The target is the general stress protein of Paracoccus jeotgali.

Target sequence: MTTDRKEEFYDRLKGIQAGMLQVGDRYLPMSPNLVEGDKTIWFITAKETPMAKEASKGTDARLVLSSEDKGLYADVSGHLSVSHDREKLDEVWNVVASSWFEDGKRDDDVLLVSYQPRSAEVWMSEGGTINFLYQMARAQITGKHPDLGSNFTLQF

Starting binder: RRRYEFKFYLRYKLKGKSKYREAEFVVYIETDDDNTSLTLILAVAEFQKRAKKFLKELKESEKKQ

Computed backbone of the complex, before any changes:
């Protein structure tokens, strides 16, 4: 692959419905949201959740992506914090609302959470062509490296 | 060969209920690979497969109500 790997990472991320976001000592399934022209990964959560509590502290967190459909497997390191940018909340909410109608952003019951990636270890392939679990199982049995496509590190 | 145990938690809500429930998924990984990112991704992939099946079966059960 000779294309801008960072842009390809974000293109693949757009189609991922859930990643596993580190929140304290647990990993939670969260929907990453991207906005055109913005490299921050956005999350929306209710104010009284473990997600809200950890993000309010500002903390380093891992985001783990595993998508056979998009051919993207990644362990992302970055920083998690609450955003108080009301315009950004509206923008991110419009992305979310295009697939679902809810009243969640009309009052103070939701928080916008910012995830700033710093680096990632990435495996990338053509979507739908590699069965990750099969490849890992076969590698463990045979002692050979799994065929997961391109492996590389990203710096953001 | 190293052995890992991962505990994942899925919060879910039954149709017509306001209270969240929580399911625990324990994933065991045994691997010779020193790459900890790959081990974590593998554990997540196993969890996601099991969680997807759990949610599908829950949805099918709700169709009988």
């Amino acid at each position: 692959m000779t294309t801008d790997r960072k842009e390809e990472f974000y293109d693949r991320l757009k189609g991922i419905q859930a990643g596993m976001l580190q929140v304290g000592d647990r990993y939670l399934p969260m929907s990453p949201n991207l906005v055109e022209g913005d490299k921050t990964i956005w999350f929306i959560t209710a104010k009284e959740t473990p997600m809200a509590k950890e993000a309010s502290k500002g903390t380093d967190a891992r985001l783990v992506l595993s998508s056979e459909d998009k051919g993207l497997y990644a362990d992302v390191s970055g920083h998690l914090s609450v955003s108080h940018d009301r315009e950004k909340l509206d923008e991110v909410w419009n992305v979310v609302a295009s697939s679902w109608f809810e009243d969640g952003k009309r009052d103070d019951d939701v928080l916008l959470v910012s995830y700033q990636p710093r680096s990632a270890e990435v495996w990338m392939s053509e979507g739908g062509t590699i069965n990750f679990l099969y490849q890992m199982a076969r590698a463990q049995i045979t002692g050979k490296h799994p065929d997961l496509g391109s492996n590389f590190t990203l710096q953001f | 060969r190293r052995r890992y145990e991962f505990k994942f938690y899925l919060r879910y809500k039954l149709k017509g209920k306001s209270k969240y429930r929580e399911a625990e998924f324990v994933v065991y990984i045994e691997t010779d690979d020193d790459n900890t990112s790959l081990t974590l991704i593998l554990a997540v992939a196993e969890f996601q497969k099991r969680a997807k099946k759990f949610l599908k079966e829950l949805k099918e059960s709700e169709k009988k109500q």

All structures and binding outcomes described here are computed, not measured.

## Trial 1: positions 8 and 44

F8V in the binder's first strand and V44I in its helix together rank far worse than the starting design. Phe8 lies against target Met20 and Tyr27, which the shorter valine hardly reaches, while Ile44 keeps the old contacts with target Met20 and Val64. Lost aromatic packing is a plausible cause, though the two mutations are not separated.

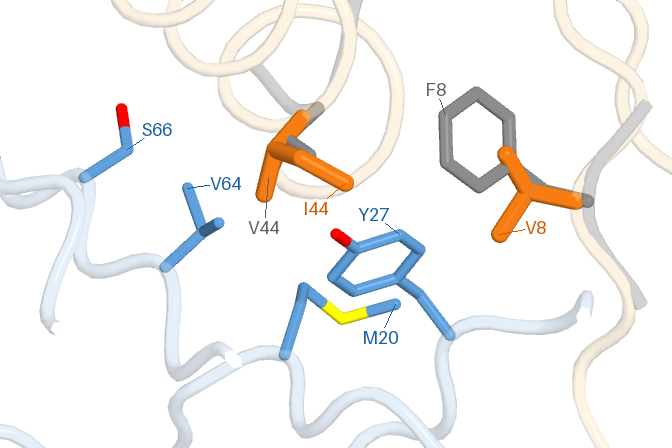
F8V and V44I near target Met20, Tyr27 and Val64, with old side chains in gray, new ones in orange and target residues in blue. These views use one predicted model apiece and draw its polar contacts as dashes; some don't hold up in repeat predictions, and the text doesn't count them.

## Trial 2: positions 1 and 44

With R1M at the N-terminus and V44A in the helix, the binder is predicted to bind more tightly and becomes the current lead. Met1 gives up arginine's hydrogen bond to the backbone of target Gln140, and Ala44 retains target Val64 but leaves Met20. Meanwhile, binder Phe47 reaches target Pro29, and binder Gln48 meets target Met20 and hydrogen-bonds to the Ser66 backbone. The smaller alanine may let the helix settle closer.

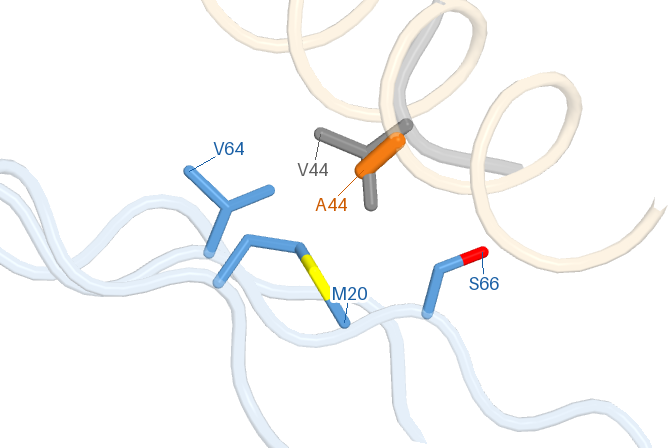
V44A beside target Met20, Val64 and Ser66.

## Trial 3: positions 32, 33 and 38

The loop mutations D32N and D33N, with L38P early in the helix, are predicted to stabilize the complex, and all three join the current lead. Asp32 had no steady contact, whereas Asn32 hydrogen-bonds to the backbones of target Gln140 and Ile141. Residue 33 switches its hydrogen bond from target His145 to the Lys144 backbone. Pro38 keeps target Trp123 and Pro146, trading His145 for Met136, and binder Thr31 and Thr39 gain hydrogen bonds to target Gln140. Neutral amides may suit nearby backbone carbonyls better than carboxylates do, but the credit is shared.

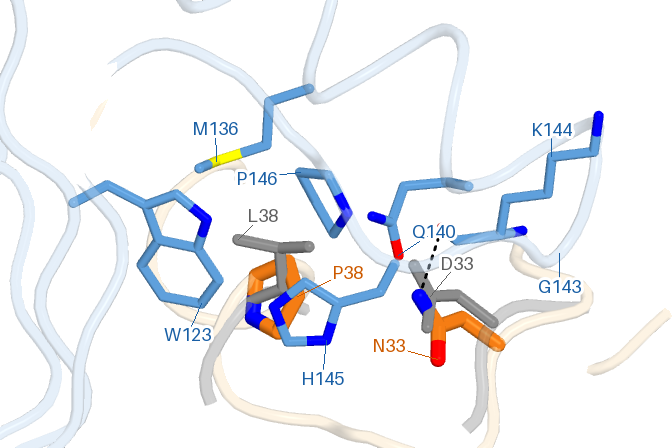
L38P and D33N among target Trp123, Met136, Lys144, His145 and Pro146.

## Trial 4: positions 30, 39 and 44

Combining E30N in the second strand with T39D and A44Y in the helix gives a design far inferior by the score. Residue 30 loses only a marginal contact, and Asp39 still hydrogen-bonds to target Gln140. Tyr44 spreads over target Met20, Val64, Leu65 and Ser66, yet binder Thr31 and Asn32 lose their bonds to Gln140. The ring may wedge the binder out of position.

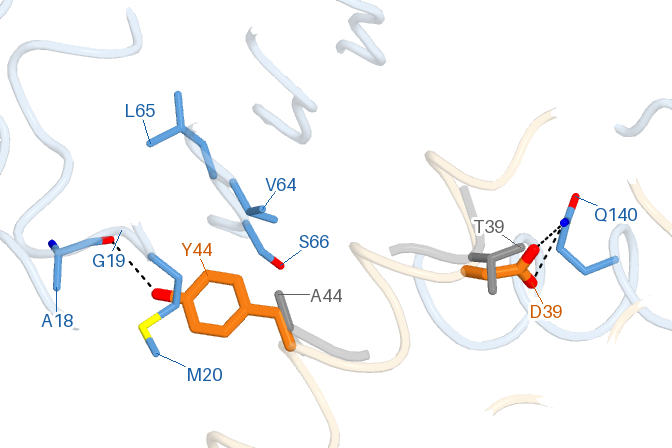
A44Y and T39D with target Met20, Val64, Leu65, Ser66 and Gln140.

## Trial 5: positions 8 and 32

F8Q and N32H are predicted to make the binder bind much more weakly. Polar Gln8 abandons target Met20 and Tyr27, and His32 merely rests on target Gln140, without asparagine's hydrogen bonds. The binder shifts, and its Tyr9 loses backbone pairing with target Tyr27. Either mutation could be responsible.

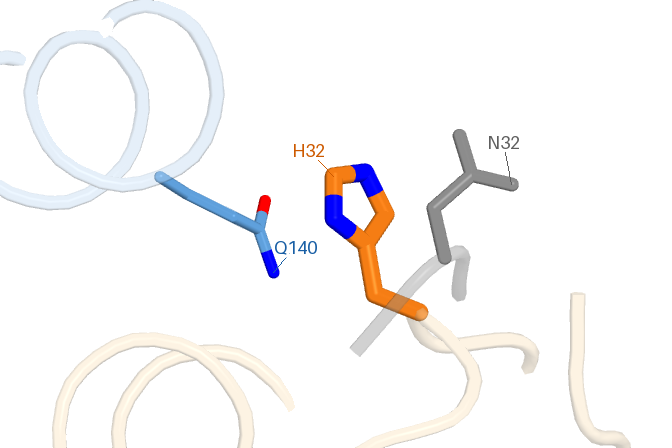
N32H beside target Gln140, with the old binder laid onto the new pose.

## Trial 6: position 47

F47K, a lone mutation in the helix, ranks far worse. Phe47 covers target Met20 and Pro29, and with lysine the binder cannot be placed reliably. A flexible, charged side chain is probably a poor substitute on this nonpolar patch.

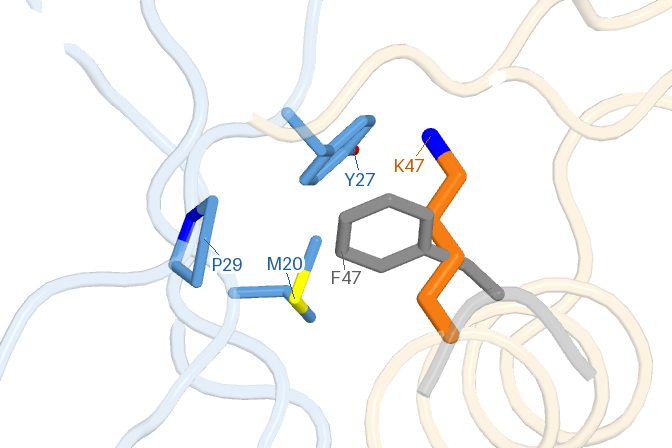
F47K near target Met20, Tyr27 and Pro29.

## Trial 7: positions 9 and 37

Y9L in the first strand and S37N in the helix leave the ranking about unchanged, so neither is kept. Leu9 drops target Arg26 but retains Leu28 and the backbone bond to Tyr27, which needs no particular side chain. Like serine, Asn37 hydrogen-bonds to target Asp75 and touches Glu121 and Trp123.

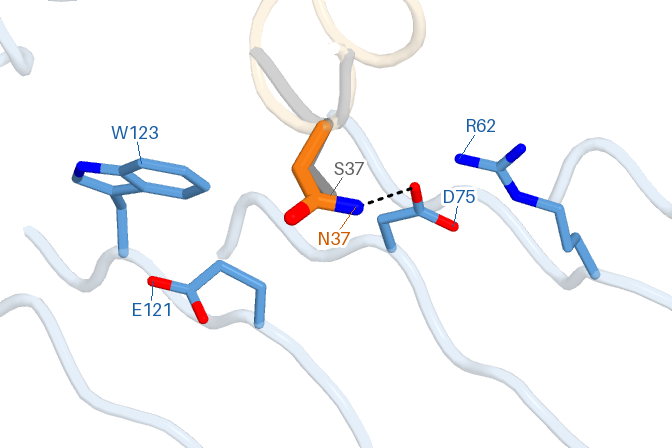
S37N among target Arg62, Asp75, Glu121 and Trp123.

## Trial 8: positions 33 and 47

N33D and F47L are predicted to destabilize the complex greatly. Asp33 loses the hydrogen bond to target Lys144 and only grazes that loop. Leu47 no longer holds target Met20 or Pro29, and binder Gln48 loses its bond to target Ser66. Hydrophobicity alone may be insufficient at 47, although the loop mutation clouds the comparison.

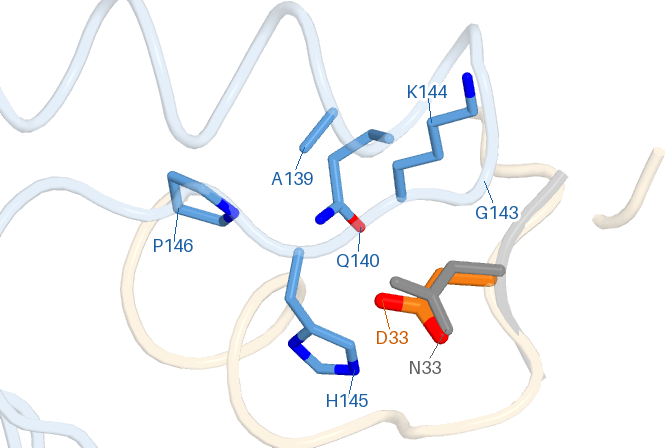
N33D near target Gln140, Gly143, Lys144 and His145.

## Trial 9: positions 30, 41 and 44

The combination of E30L, I41S and A44W is far inferior by the score. No dependable complex emerges, so only the old contacts offer clues. Glu30 scarcely meets the target, but Ile41 sits against target Tyr73, Ala74, Trp123 and Met136. Serine would leave that hydrophobic site underfilled, while tryptophan could crowd target Val64.

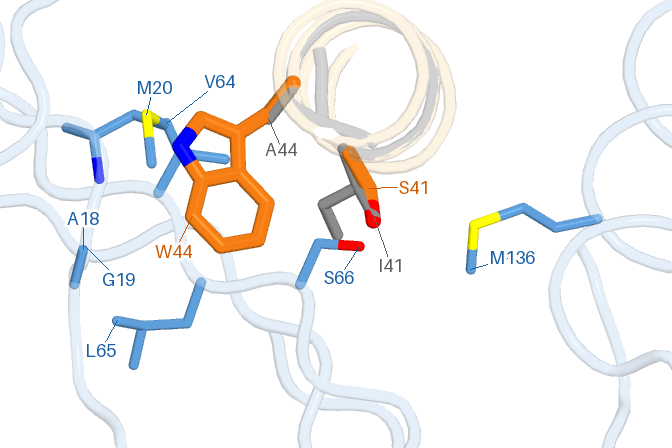
I41S and A44W near target Met20, Val64 and Met136, with the variant laid onto the earlier design's pose.

## Trial 10: position 42

The helix mutation L42Y ranks about level with the current lead and is set aside. Tyrosine keeps leucine's contacts with target Met136 and Gln140 but loses Ala137. The position appears to have room for a ring without profiting from one.

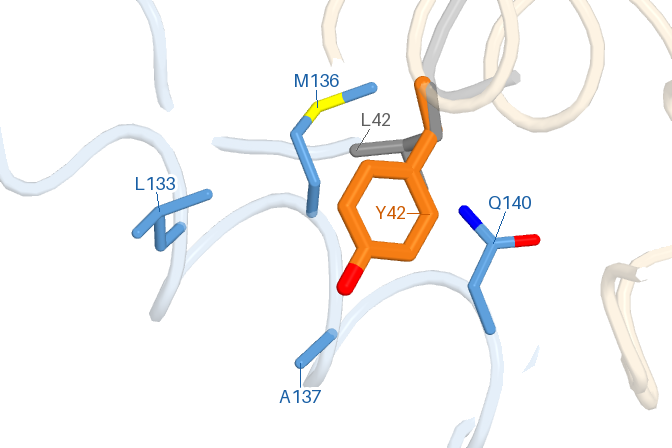
L42Y against target Leu133, Met136, Ala137 and Gln140.

## Trial 11: positions 30 and 32

Predicted binding hardly changes with E30L and N32S, and the current lead stands. Leu30, like glutamate, just brushes target Gln140. Ser32 preserves both hydrogen bonds to the backbones of target Gln140 and Ile141, suggesting that another small polar residue can do asparagine's job.

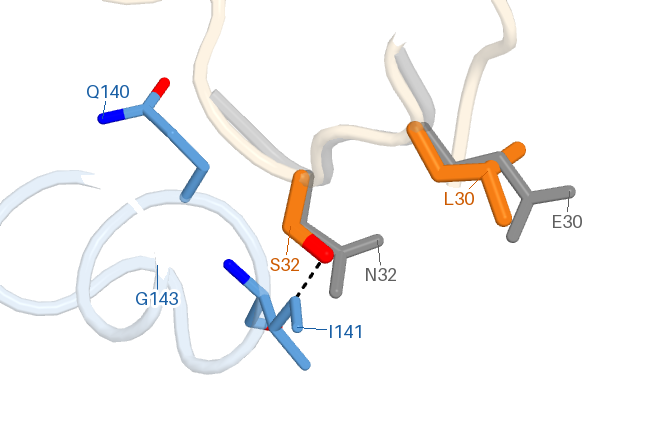
N32S and E30L near target Gln140, Ile141 and Gly143.

## Trial 12: position 47

On its own, F47I is predicted to bind more weakly. Isoleucine still touches target Met20 and Pro29, but binder Phe8 loses Met20 and binder Leu40 loses target Tyr27. Taken with the lysine and leucine variants, this suggests that the broad, flat ring helps seat the surrounding interface.

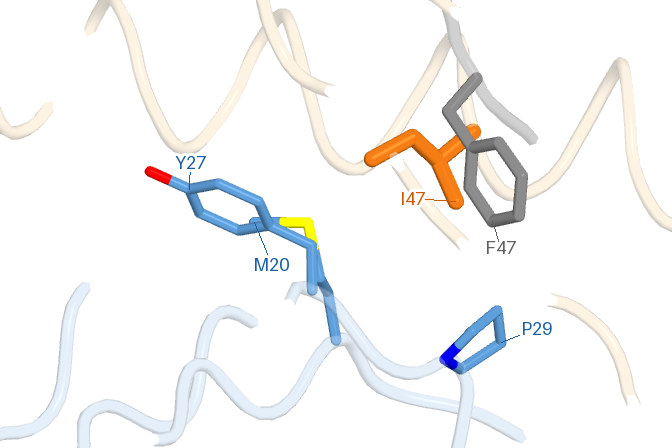
F47I beside target Met20, Tyr27 and Pro29.

## Trial 13: positions 33 and 44

Pairing N33M with A44L ranks far worse. Met33 exchanges the bond to target Lys144 for packing on Ala139, Gln140 and Gly143. Leu44 reaches the same four target residues that tyrosine did, while binder Lys7 loses its backbone pairing with target Tyr27. Bulk at 44 is again a suspect, despite the added contacts.

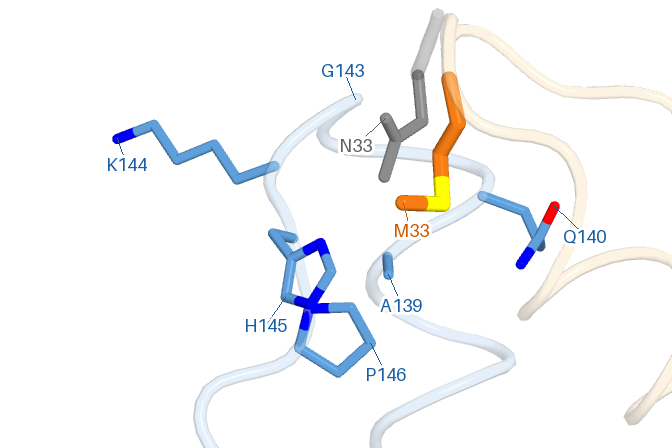
N33M near target Ala139, Gln140, Gly143 and Lys144.

## Trial 14: positions 8, 9 and 41

F8N, Y9F and I41T together are predicted to destabilize the complex severely, leaving the binder's placement uncertain. Phe9 lacks only a hydroxyl, but the other mutations put smaller, polar groups where Phe8 met target Met20 and Tyr27, and Ile41 met target Tyr73 and Trp123. Weakening two hydrophobic anchors is the likelier explanation.

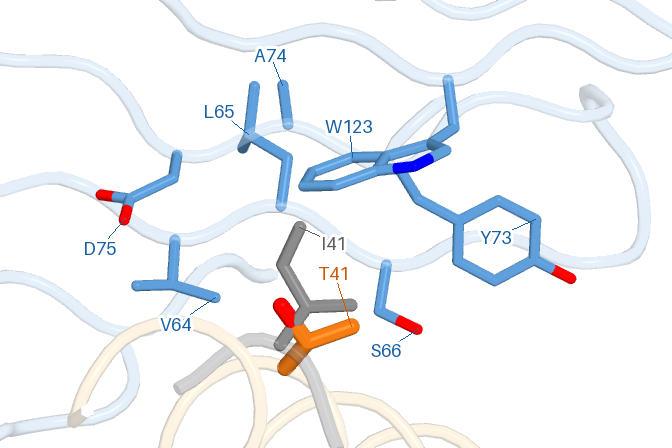
I41T among target Val64, Tyr73, Ala74 and Trp123.

## Trial 15: position 37

S37R is inferior to the current lead by the score. Arginine forms salt bridges with target Asp75 and Glu121, but it approaches the positive Arg62 and loses serine's contact with Trp123. Since asparagine was tolerated, the site may prefer a compact, neutral side chain.

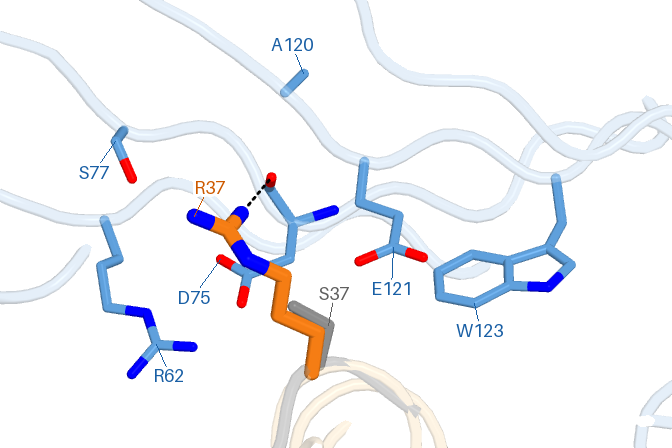
S37R among target Arg62, Asp75, Glu121 and Trp123.

## Trial 16: position 42

L42T makes little difference to the ranking and is not adopted. Threonine replaces leucine's packing on target Met136, Ala137 and Gln140 with a hydrogen bond to Gln140. As with tyrosine, the position seems accommodating.

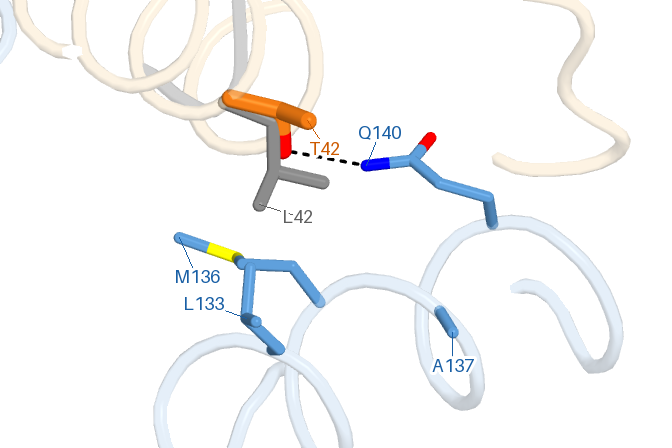
L42T beside target Met136, Ala137 and Gln140.

## Trial 17: position 40

The binder carrying L40R in its helix is predicted to bind more tightly, making it the current lead. Arginine gives up leucine's contact with target Tyr27, still lies along Arg62 and Val64, and adds a salt bridge to Asp75. Binder Glu22 also pairs with target Arg26. Keeping much of the packing while gaining a charge partner apparently outweighs the repulsion from target Arg62.

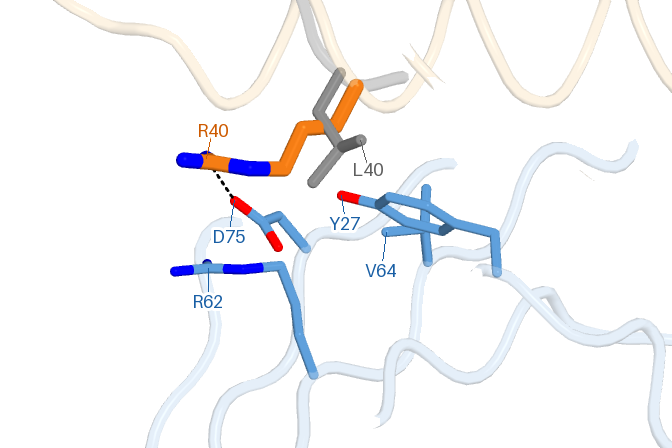
L40R among target Tyr27, Arg62, Val64 and Asp75.

## Trial 18: positions 6 and 39

With F6A in the first strand and T39I in the helix, the design ranks about the same, and the current lead is retained. Ala6 still touches target Tyr27, while Ile39 forfeits the hydrogen bond to target Gln140. Neither the ring nor that bond looks essential, though a new bond from binder Tyr4 to target Tyr27 may compensate.

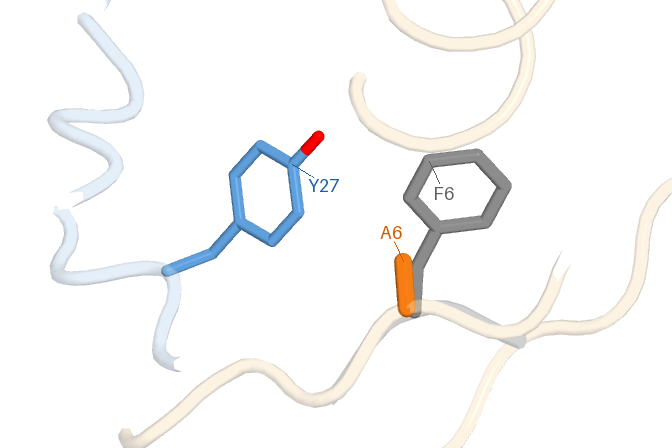
F6A beside target Tyr27.

## Trial 19: positions 9 and 33

Y9F and N33Q leave predicted binding essentially as it was and are not carried forward. Phe9 keeps target Arg26 and the backbone bond to Tyr27. Gln33 touches target Gln140 and Gly143 without asparagine's bond to Lys144, so that bond appears dispensable.

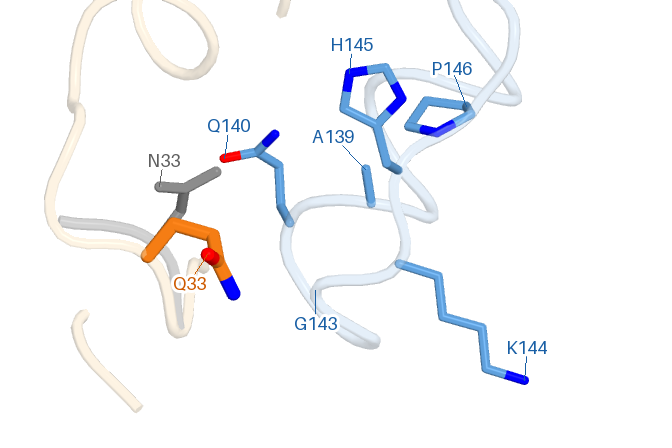
N33Q near target Gln140, Gly143 and Lys144.

## The resulting design

The best design overall is the one from trial 17. It carries R1M, D32N, D33N, L38P, L40R and V44A, and ranks far better than the start, with a confidently predicted interface.

Final binder: MRRYEFKFYLRYKLKGKSKYREAEFVVYIETNNDNTSPTRILAAAEFQKRAKKFLKELKESEKKQ

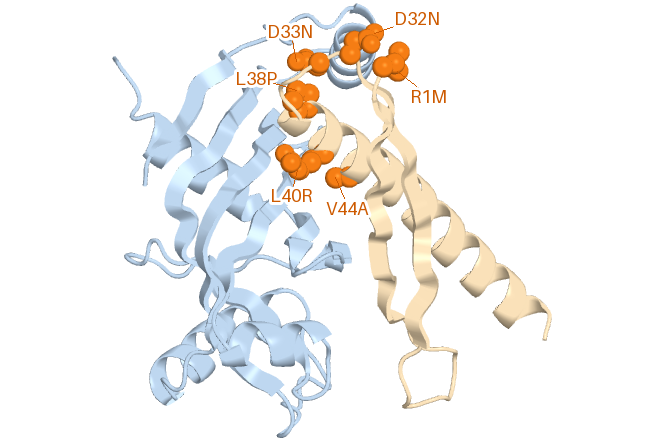
The whole final complex, with the target in pale blue, the binder in pale orange and side chains that differ from the start as orange spheres.

## What the target wants

The predictions favor a binder strand that pairs with target Tyr27 through the backbone at positions 7 and 9, supported by three hydrophobic anchors. These are binder Phe47 on target Met20 and Pro29, binder Phe8 on target Met20 and Tyr27, and binder Ile41 against target Tyr73, Ala74, Trp123 and Met136. The evidence is firmest for Phe47, since the other two were mutated only in combinations.

Around these anchors, the favored binder has alanine at 44, arginine at 40 to reach target Asp75, and a compact, neutral polar residue at 37. Near target Gln140 to Pro146, it has asparagine or serine at 32, an amide at 33 and proline at 38, although the asparagines and proline arrived together. Binder positions 6, 9, 30, 39 and 42 tolerate some variation.

The predictions argue against replacing Phe47, shrinking or adding polarity to the other anchors, putting arginine at 37, and enlarging residue 44, where each larger substitution came in a design that ranked far worse.